# Reshaping a minibinder against a Streptomyces decarboxylase family protein

The target was a carboxymuconolactone decarboxylase family protein from an unclassified Streptomyces.

Target sequence: MHDEEHMQRYARGTEIIERTFGIEADAVLGPISEAVPDLSRYVAEFAYGDVYSRPGLSAEQRSLITIALLASMGDCAKEITAHVHGALNQGVSPAEIVETLIHTTVYSGFPRSLNAMHTVRAVFIERGIAFPARASQISEQLSREKDMS

Starting minibinder: SDEEIDRLARVVLESFSRSRRKSIKARRARRRVRRFYRFFRSDGSSMSREAEERIVRLVLELARR

Here is the predicted structure of the unmutated complex.
Amino acid sequence: MHDEEHMQRYARGTEIIERTFGIEADAVLGPISEAVPDLSRYVAEFAYGDVYSRPGLSAEQRSLITIALLASMGDCAKEITAHVHGALNQGVSPAEIVETLIHTTVYSGFPRSLNAMHTVRAVFIERGIAFPARASQISEQLSREKDMS
Amino acid sequence: SDEEIDRLARVVLESFSRSRRKSIKARRARRRVRRFYRFFRSDGSSMSREAEERIVRLVLELARR
């Protein structure tokens, strides 16, 4: 009975992880998945199976909220990198990610937001995505993406 | 039991995204079956090779429907 519920949560979370990150879910924490398997199970069951699966926000919205929270915490470069890739995989635009980090300056201050922006820049370089230079370029990018959908 | 095998195979299938289900290879399915078994067995004992093969075969069969 209890094992059945945990299995369902794990299966649901595992599917979401693979859809989001494009990797095998049992590798979501890299080597830590094998060294501490229960931690990877908790990530799959709770974070993804219970929380990310809730209907009230889209996957895109959850990705942006996650990036904002990690940026605000500081010292989360690995997690920011993973979730920026995940957001892009899910269809979040580069402009939306940049705007999210700009927004965090208001509540978390420039040092944490700038550190996160450097991490985002590294991901954009890896993916060949141009970093917007001005607000007008971000606005034009968002308008084009809406017209293309 | 046959019921437990069917139940595990169906849950394992649900752990694969729908877009990937028809392309699941036996090695990937077996790895996933073993991981479910490792996490959700109360006594920690290993699954017999015969049970594992039956579950894997059923996962692949269900994925193609």

All structures and changes in binding described here were computed, not measured.

## The binder's second helix and its neighbours

The first mutant combined S17G, R28S and R32Y. In the starting template, loop residue S17 grazed the target's E15, while on helix 2, R28 formed a salt bridge with target E24, and R32 with E18 and E24. The swaps yielded a far looser predicted binder. Y32 hydrogen-bonded to target E18, but S28 had no stable partner and G17 still only grazed E15. Removing positive charge opposite the glutamates was the likely cost.

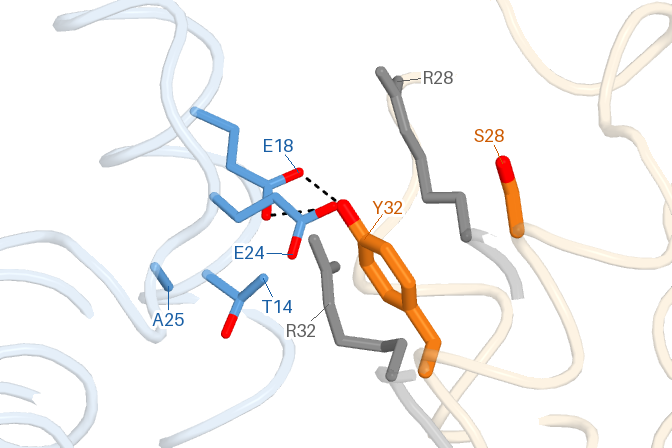
R32Y and R28S near target E18 and E24, with old side chains gray, new ones orange and target residues blue. The close-ups each come from a single predicted structure, whose polar contacts are dashed; the text follows the consensus of the predictions, so the two can differ.

Next came S15A, R31H and F39Y. S15, on helix 1, lay against the target's A11 and T14, its backbone hydrogen-bonded to that of E15. R31 paired with target E24, and F39 rested on Y10, P37 and R41. For predicted binding, the combination was very harmful. No reliable bound arrangement emerged, so the damage could not be traced to one swap.

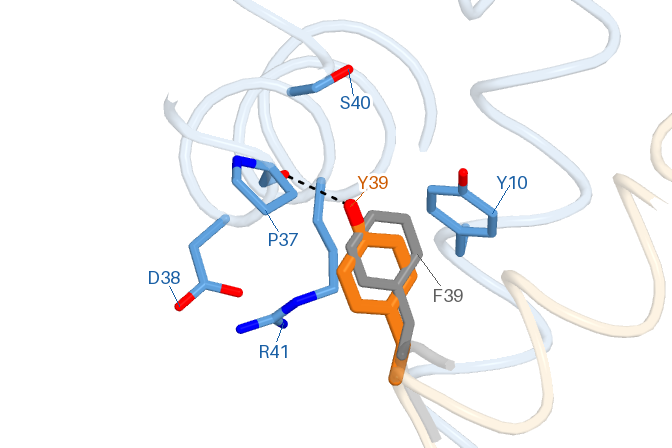
F39Y beside target Y10, P37 and R41.

R35Y, F36W and R38W all altered helix 2. R35 had hydrogen-bonded to the target's Y10, S33 and S40 and paired with E34; F36 had covered M7, Y10 and A11; R38 had leaned on P37. After these swaps, the binder was predicted to hold on far more loosely than the template. Its placement was uncertain, and the bulky rings may have crowded the interface.

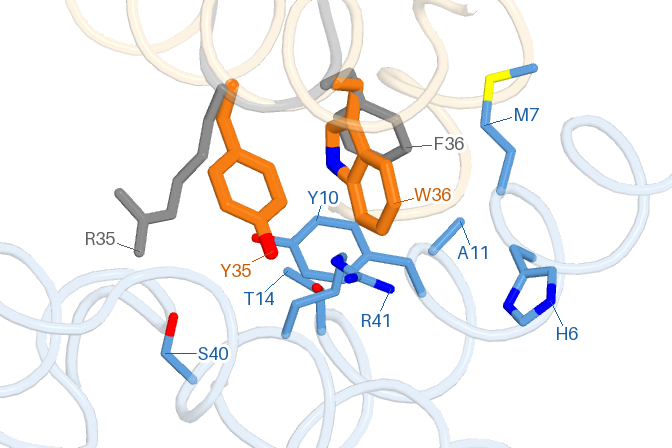
R35Y and F36W, overlaid on the earlier pose, near target M7, Y10 and S40.

S15N, R38M and F40W changed the serine against target A11, the arginine on target P37, and a phenylalanine set among the target's H6, M7, Y10 and R41. The likely effect was much weaker binding. The model settled on no convincing complex, perhaps because the larger side chains at 15 and 40 fitted poorly.

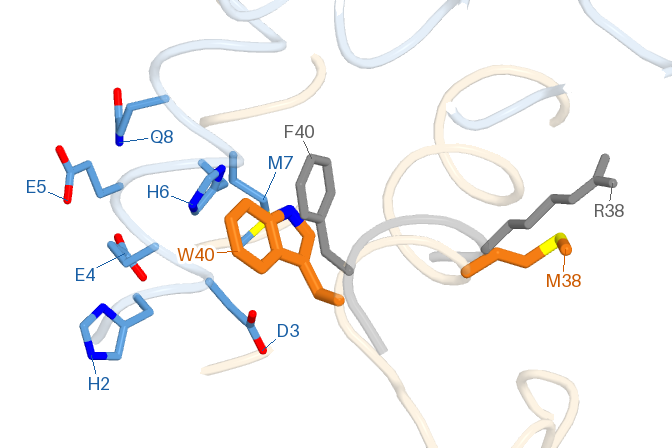
F40W and R38M, overlaid on the earlier pose, with target residues H2 through Q8.

Another mutant carried R20T, R32I and F36Y. Loop residue R20 and helix residue R32 had both paired with the target's E18, and F36 had covered M7, Y10 and A11. This mutant was predicted to bind far more loosely, with no dependable position on the target. It gave up charge pairing and put a hydroxyl into a largely nonpolar contact, either of which could have hurt.

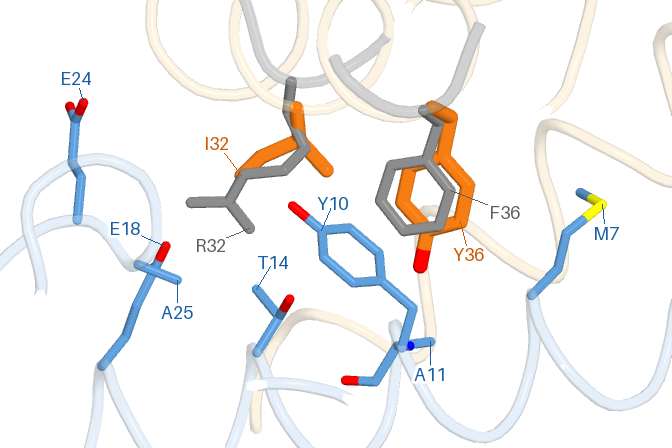
F36Y and R32I near target Y10, A11, E18 and E24.

## Around the target's A11 and E24

E14N, S15L and R28N replaced a glutamate that skimmed the target's A11 and E15, the serine next to it, and an arginine paired with target E24. Together they yielded a much looser computed binder, whose contacts could not be trusted. The backbones met closely at binder position 15, so leucine may have lacked room.

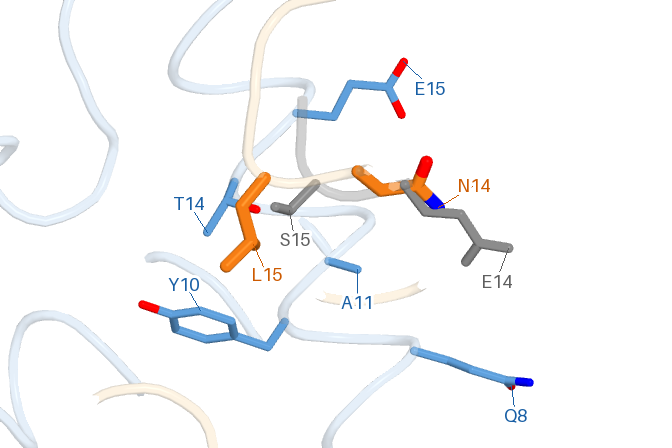
S15L and E14N facing target A11, T14 and E15.

S15D, R35K and F36K altered the serine against target A11, the arginine bonded to target Y10 and S40, and the ring over target M7. For modelled binding, this was severely harmful, and no clear docking remained. Burying charges where S15 and F36 had packed would plausibly be costly.

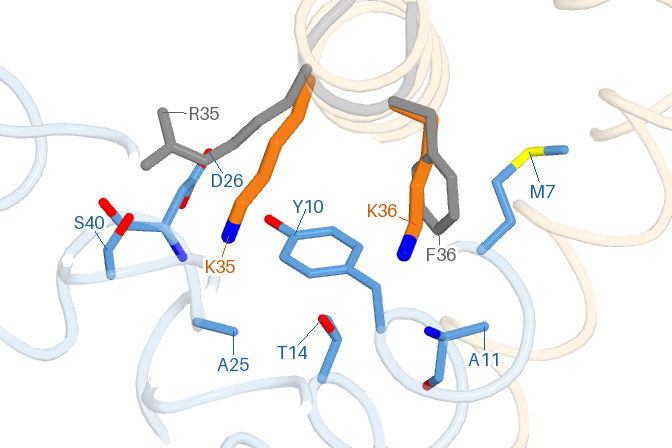
R35K and F36K, overlaid on the earlier pose, near target Y10, A11 and D26.

R31W, F36Y and F40Y replaced an arginine paired with target E24 and the phenylalanines on target M7 and Y10. Afterwards, the predicted grip was far looser than the template's. With no trustworthy complex to inspect, the lost charge and the added hydroxyls all remained suspects.

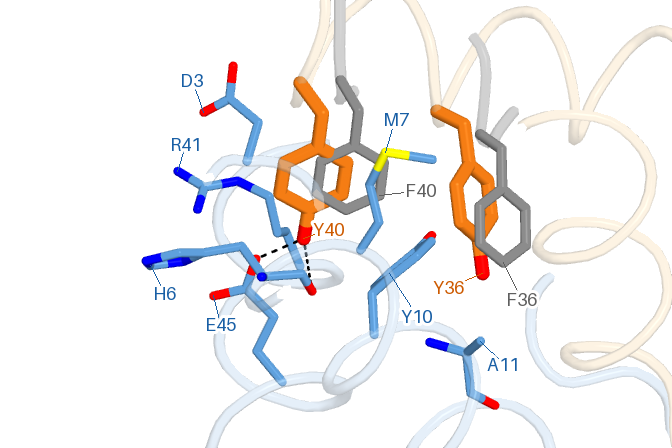
F40Y and F36Y near target H6, M7 and Y10.

S15K, R31Y and F36Y again changed residues that met the target's A11, E24 and Y10, respectively. The expected effect was much weaker binding, and the binder could not be placed with confidence. A long lysine may have been hard to accommodate where serine had sat.

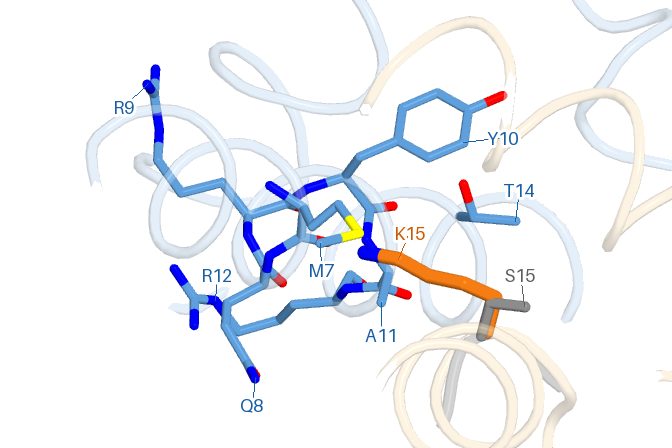
S15K, overlaid on the earlier pose, beside target A11 and T14.

R28K, R31H and R32Q changed the cluster of arginines that paired with target E24 and, through R32, with E18. The mutant was predicted to bind far more loosely. K28 found no lasting partner, H31 only brushed the target's E24 and D26, and Q32 only brushed T14. Even lysine failed to keep its salt bridge, suggesting that arginine's reach and broad hydrogen-bonding tip mattered along with its charge.

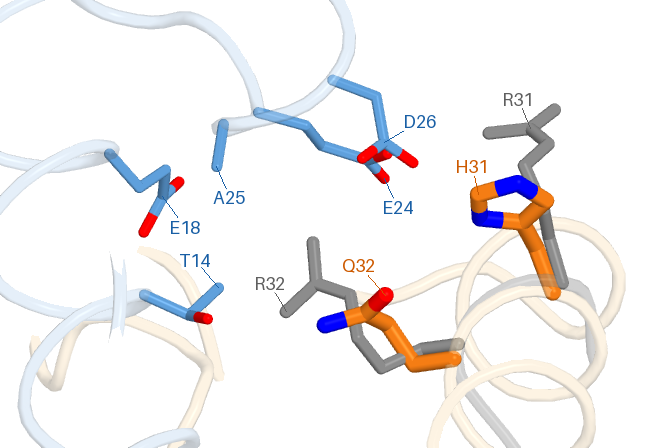
R32Q and R31H near target E18, E24 and D26.

## The patch around the target's M7 and Y10

The next swaps were R7F, F39V and S42L. On helix 1, R7 had scarcely reached the target's E4. F39 had rested on target Y10, P37 and R41, and loop residue S42 had no regular partner. The combination yielded a tighter predicted binder and became the template. F7 lay against the target's E4, M7 and Q8, L42 also met M7, and the smaller V39 kept Y10 and R41. Elsewhere, binder S17 gained a hydrogen bond to target E18, and R35 shifted its hydrogen bonding from Y10 toward D26. Fuller nonpolar cover of the target's methionine probably helped, although no swap was tested alone.

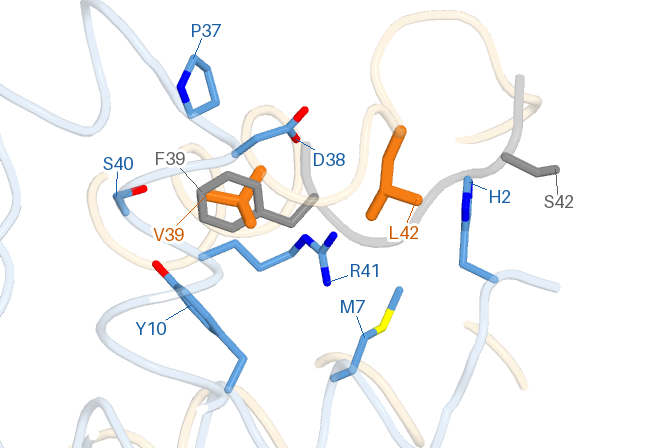
F39V and S42L near target M7, Y10 and R41.

R20W, R38H and F40V were made on this new template. R20 had paired with target E18 and lain along I23 and E24, R38 had touched P37, and F40 had filled the site among H6, M7, Y10 and R41. For predicted binding, the swaps were very harmful. W20 and H38 made hydrogen bonds to target E18 and the E34 backbone, respectively, but the salt bridge from position 20 was gone and V40 reached only M7 and Y10. Valine was probably too small for that site.

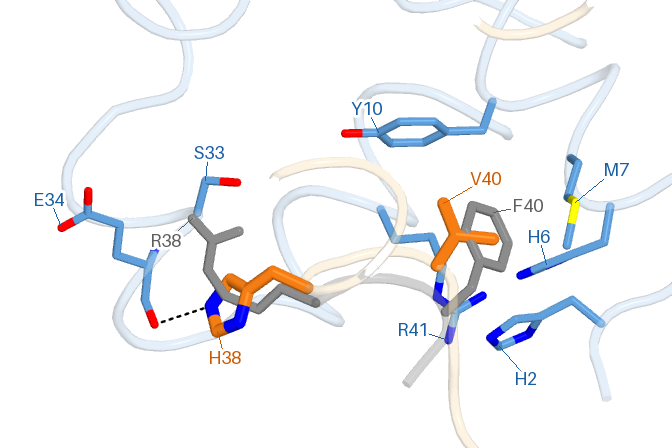
F40V and R38H near target M7, Y10 and E34.

E4I, R32E and F36T followed. The binder's E4 had no stable contact, R32 now paired with the target's E18 and D26, and F36 covered Y10 and A11. After the swaps, the binder was expected to hold far more loosely, and no credible complex was found. E32 would have faced like charges, while T36 would have covered less surface than a ring.

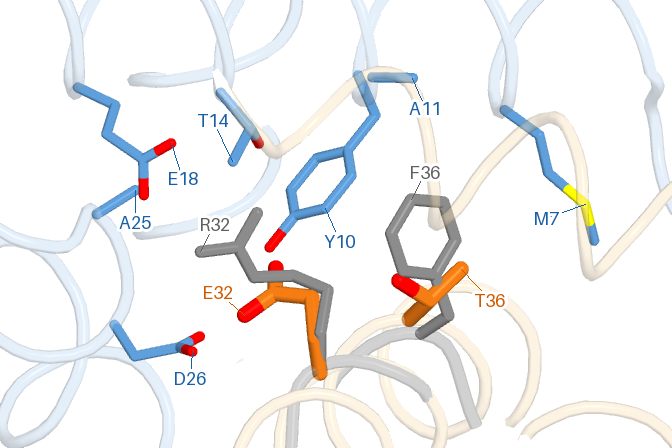
R32E and F36T, overlaid on the earlier pose, near target Y10, E18 and D26.

F7M, V11T and R35Y changed the ring on target E4, M7 and Q8, a valine against Q8, and an arginine engaging D26, L29 and S33. The likely effect was much weaker binding. The modelled placement was too uncertain to reveal a cause, though the earlier mutant with Y35 had also fared badly.

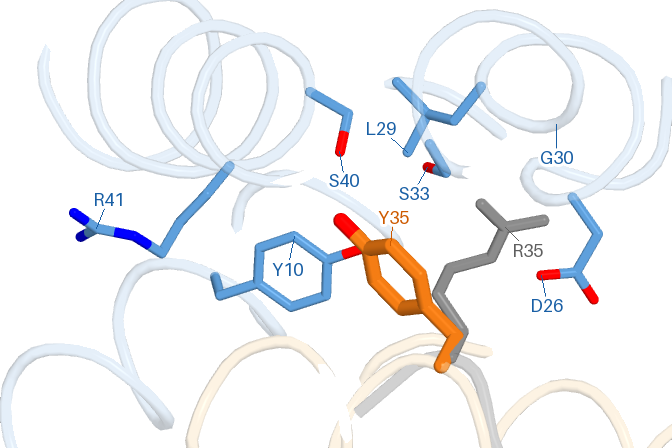
R35Y, overlaid on the earlier pose, near target D26, L29 and S33.

## The binder's loops and the adjoining helices

R20K, R28S and F40Y replaced the arginines paired with target E18 and E24, respectively, and the ring among H6, M7, Y10 and R41. This mutant was predicted to bind more loosely. Y40 kept the ring's packing and added hydrogen bonds to the target's E45 and H6 backbone. However, K20 and S28 made no lasting contacts, and binder S17 let go of E18. The losses on the acidic patch apparently outweighed anything the hydroxyl offered.

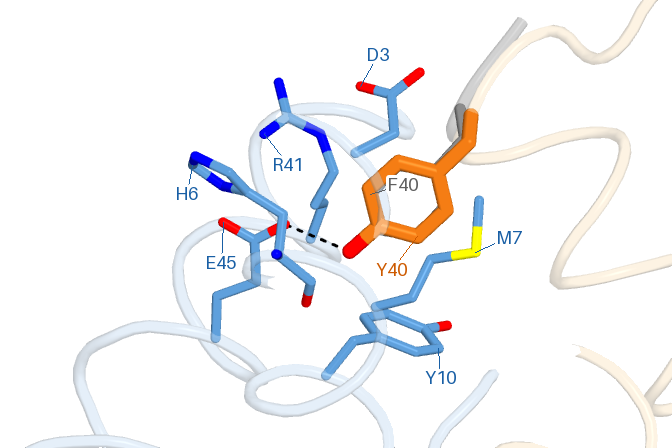
F40Y among target H6, M7, Y10, R41 and E45.

F7L, S17T and L42E altered both recently added residues on target M7, along with the serine hydrogen-bonded to target E18. They yielded a looser predicted binder. L7 kept the target's E4 and M7 but lost Q8, and E42 had no stable partner. T17 retained a backbone hydrogen bond to target E18 and lay against E15, E18 and R19. Reduced nonpolar cover around M7 was a plausible cause.

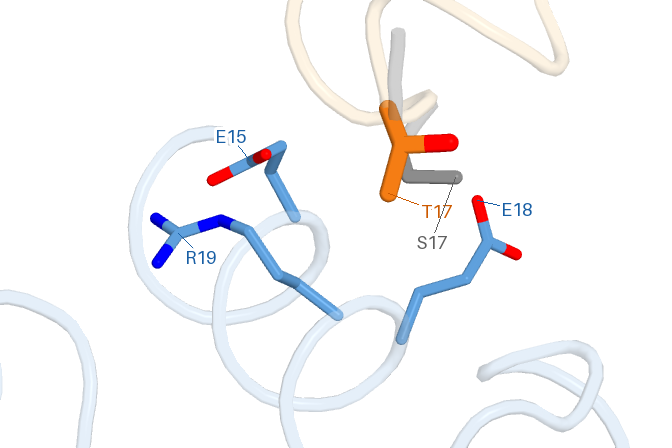
S17T beside target E15, E18 and R19.

S17V, R35M and R49E came next. S17 had bonded to target E18 through both backbone and side chain, R35 had engaged D26, L29 and S33, and R49, on helix 3, had no regular contact. For computed binding, the combination was beneficial, and it became the template. V17 kept the backbone bond and lay against the target's E18 and R19, M35 rested on Y10 and L29, and E49 stayed clear of the interface. Binder R28 gained a salt bridge to target E18 and R38 a hydrogen bond to S33, while R20 lost several contacts. Flexible, nonpolar methionine may have suited Y10 and L29, though the credit could not be divided among the swaps.

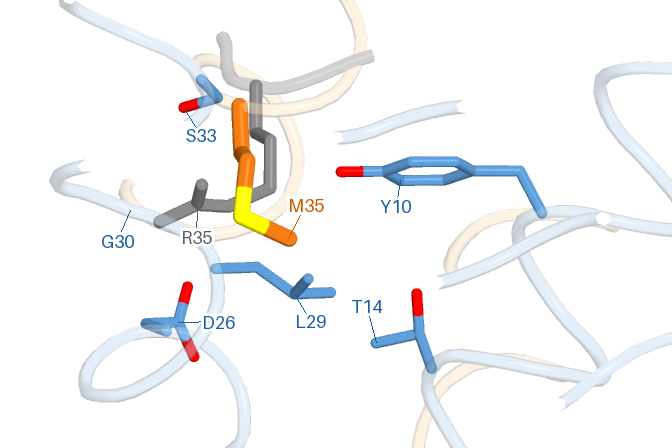
R35M near target Y10, D26 and L29.

R28F, V39M and F40W changed the arginine now paired with target E18 and E24, the valine on Y10 and R41, and the ring beside it. After these swaps, the binder was predicted to hold far more loosely than the template. F28 touched target E24 without a salt bridge. M39 spread to the target's M7 and P37, while W40 turned toward D3 and E4, leaving H6, Y10 and R41. Lost charge pairing and a displaced ring probably outweighed the extra packing.

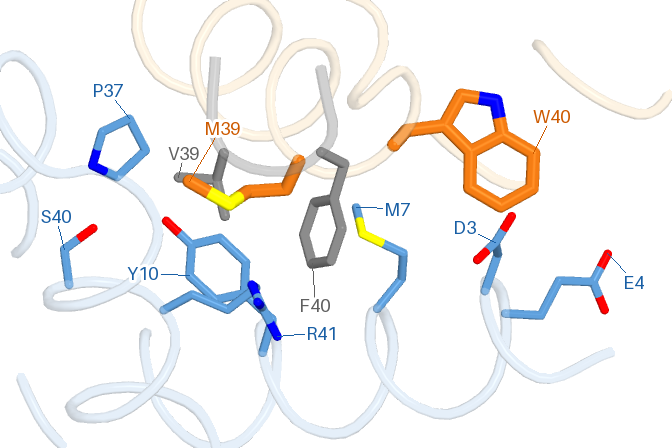
V39M and F40W near target D3, E4, M7 and Y10.

F7Y, R28K and R38Y replaced the ring on target M7, the arginine paired with E18 and E24, and the arginine bonded to S33. The expected effect was much weaker binding. No dependable complex emerged to explain it, although K28 had failed to reach a partner in an earlier mutant.

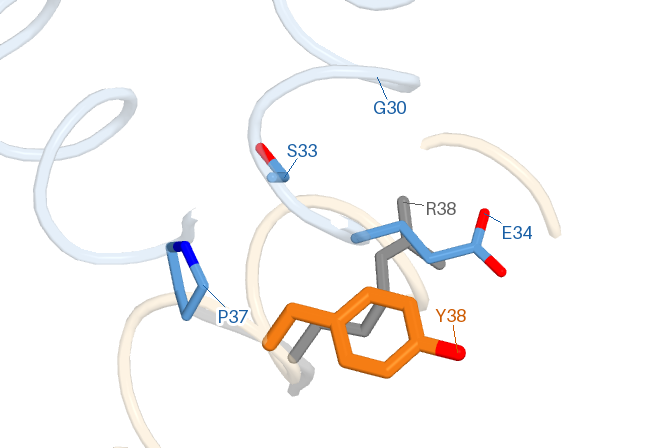
R38Y near target S33, E34 and P37.

## The interface as a whole

The best design carried R7F, S17V, R35M, F39V, S42L and R49E. It was predicted to bind far better than the starting minibinder, with a confidently modelled interface.

Final sequence: SDEEIDFLARVVLESFVRSRRKSIKARRARRRVRMFYRVFRLDGSSMSEEAEERIVRLVLELARR

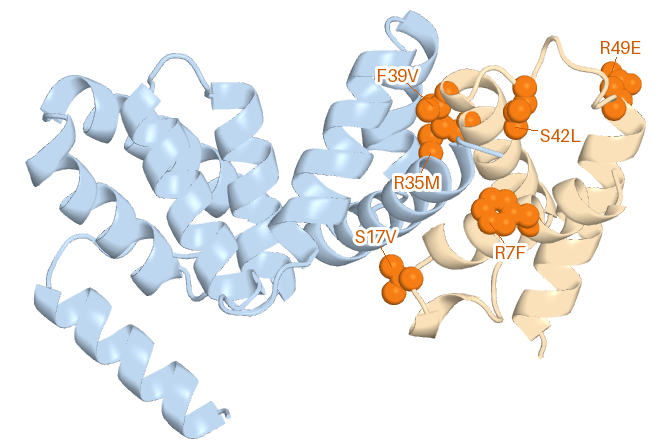
The final complex, with the target pale blue, the binder pale orange and side chains that differ from the start as orange spheres.

Because swaps always came in groups, the preferences at single positions remained inferences. The predictions favored nonpolar cover over the target's M7 and Y10, supplied by phenylalanines at binder positions 7, 36 and 40, valines at 11 and 39, methionine at 35 and leucine at 42. Across from the target's acidic E18, E24 and D26, they favored arginines at 28, 31 and 32. They also favored a small serine at 15, where the backbones met, valine at 17 against target E18 and R19, and arginine at 38 beside target S33.

The changes to avoid, by the same predictions, were removing or reversing charge in the arginine cluster, substituting lysine for R28, replacing S15, and making F36 or F40 larger, smaller or more polar.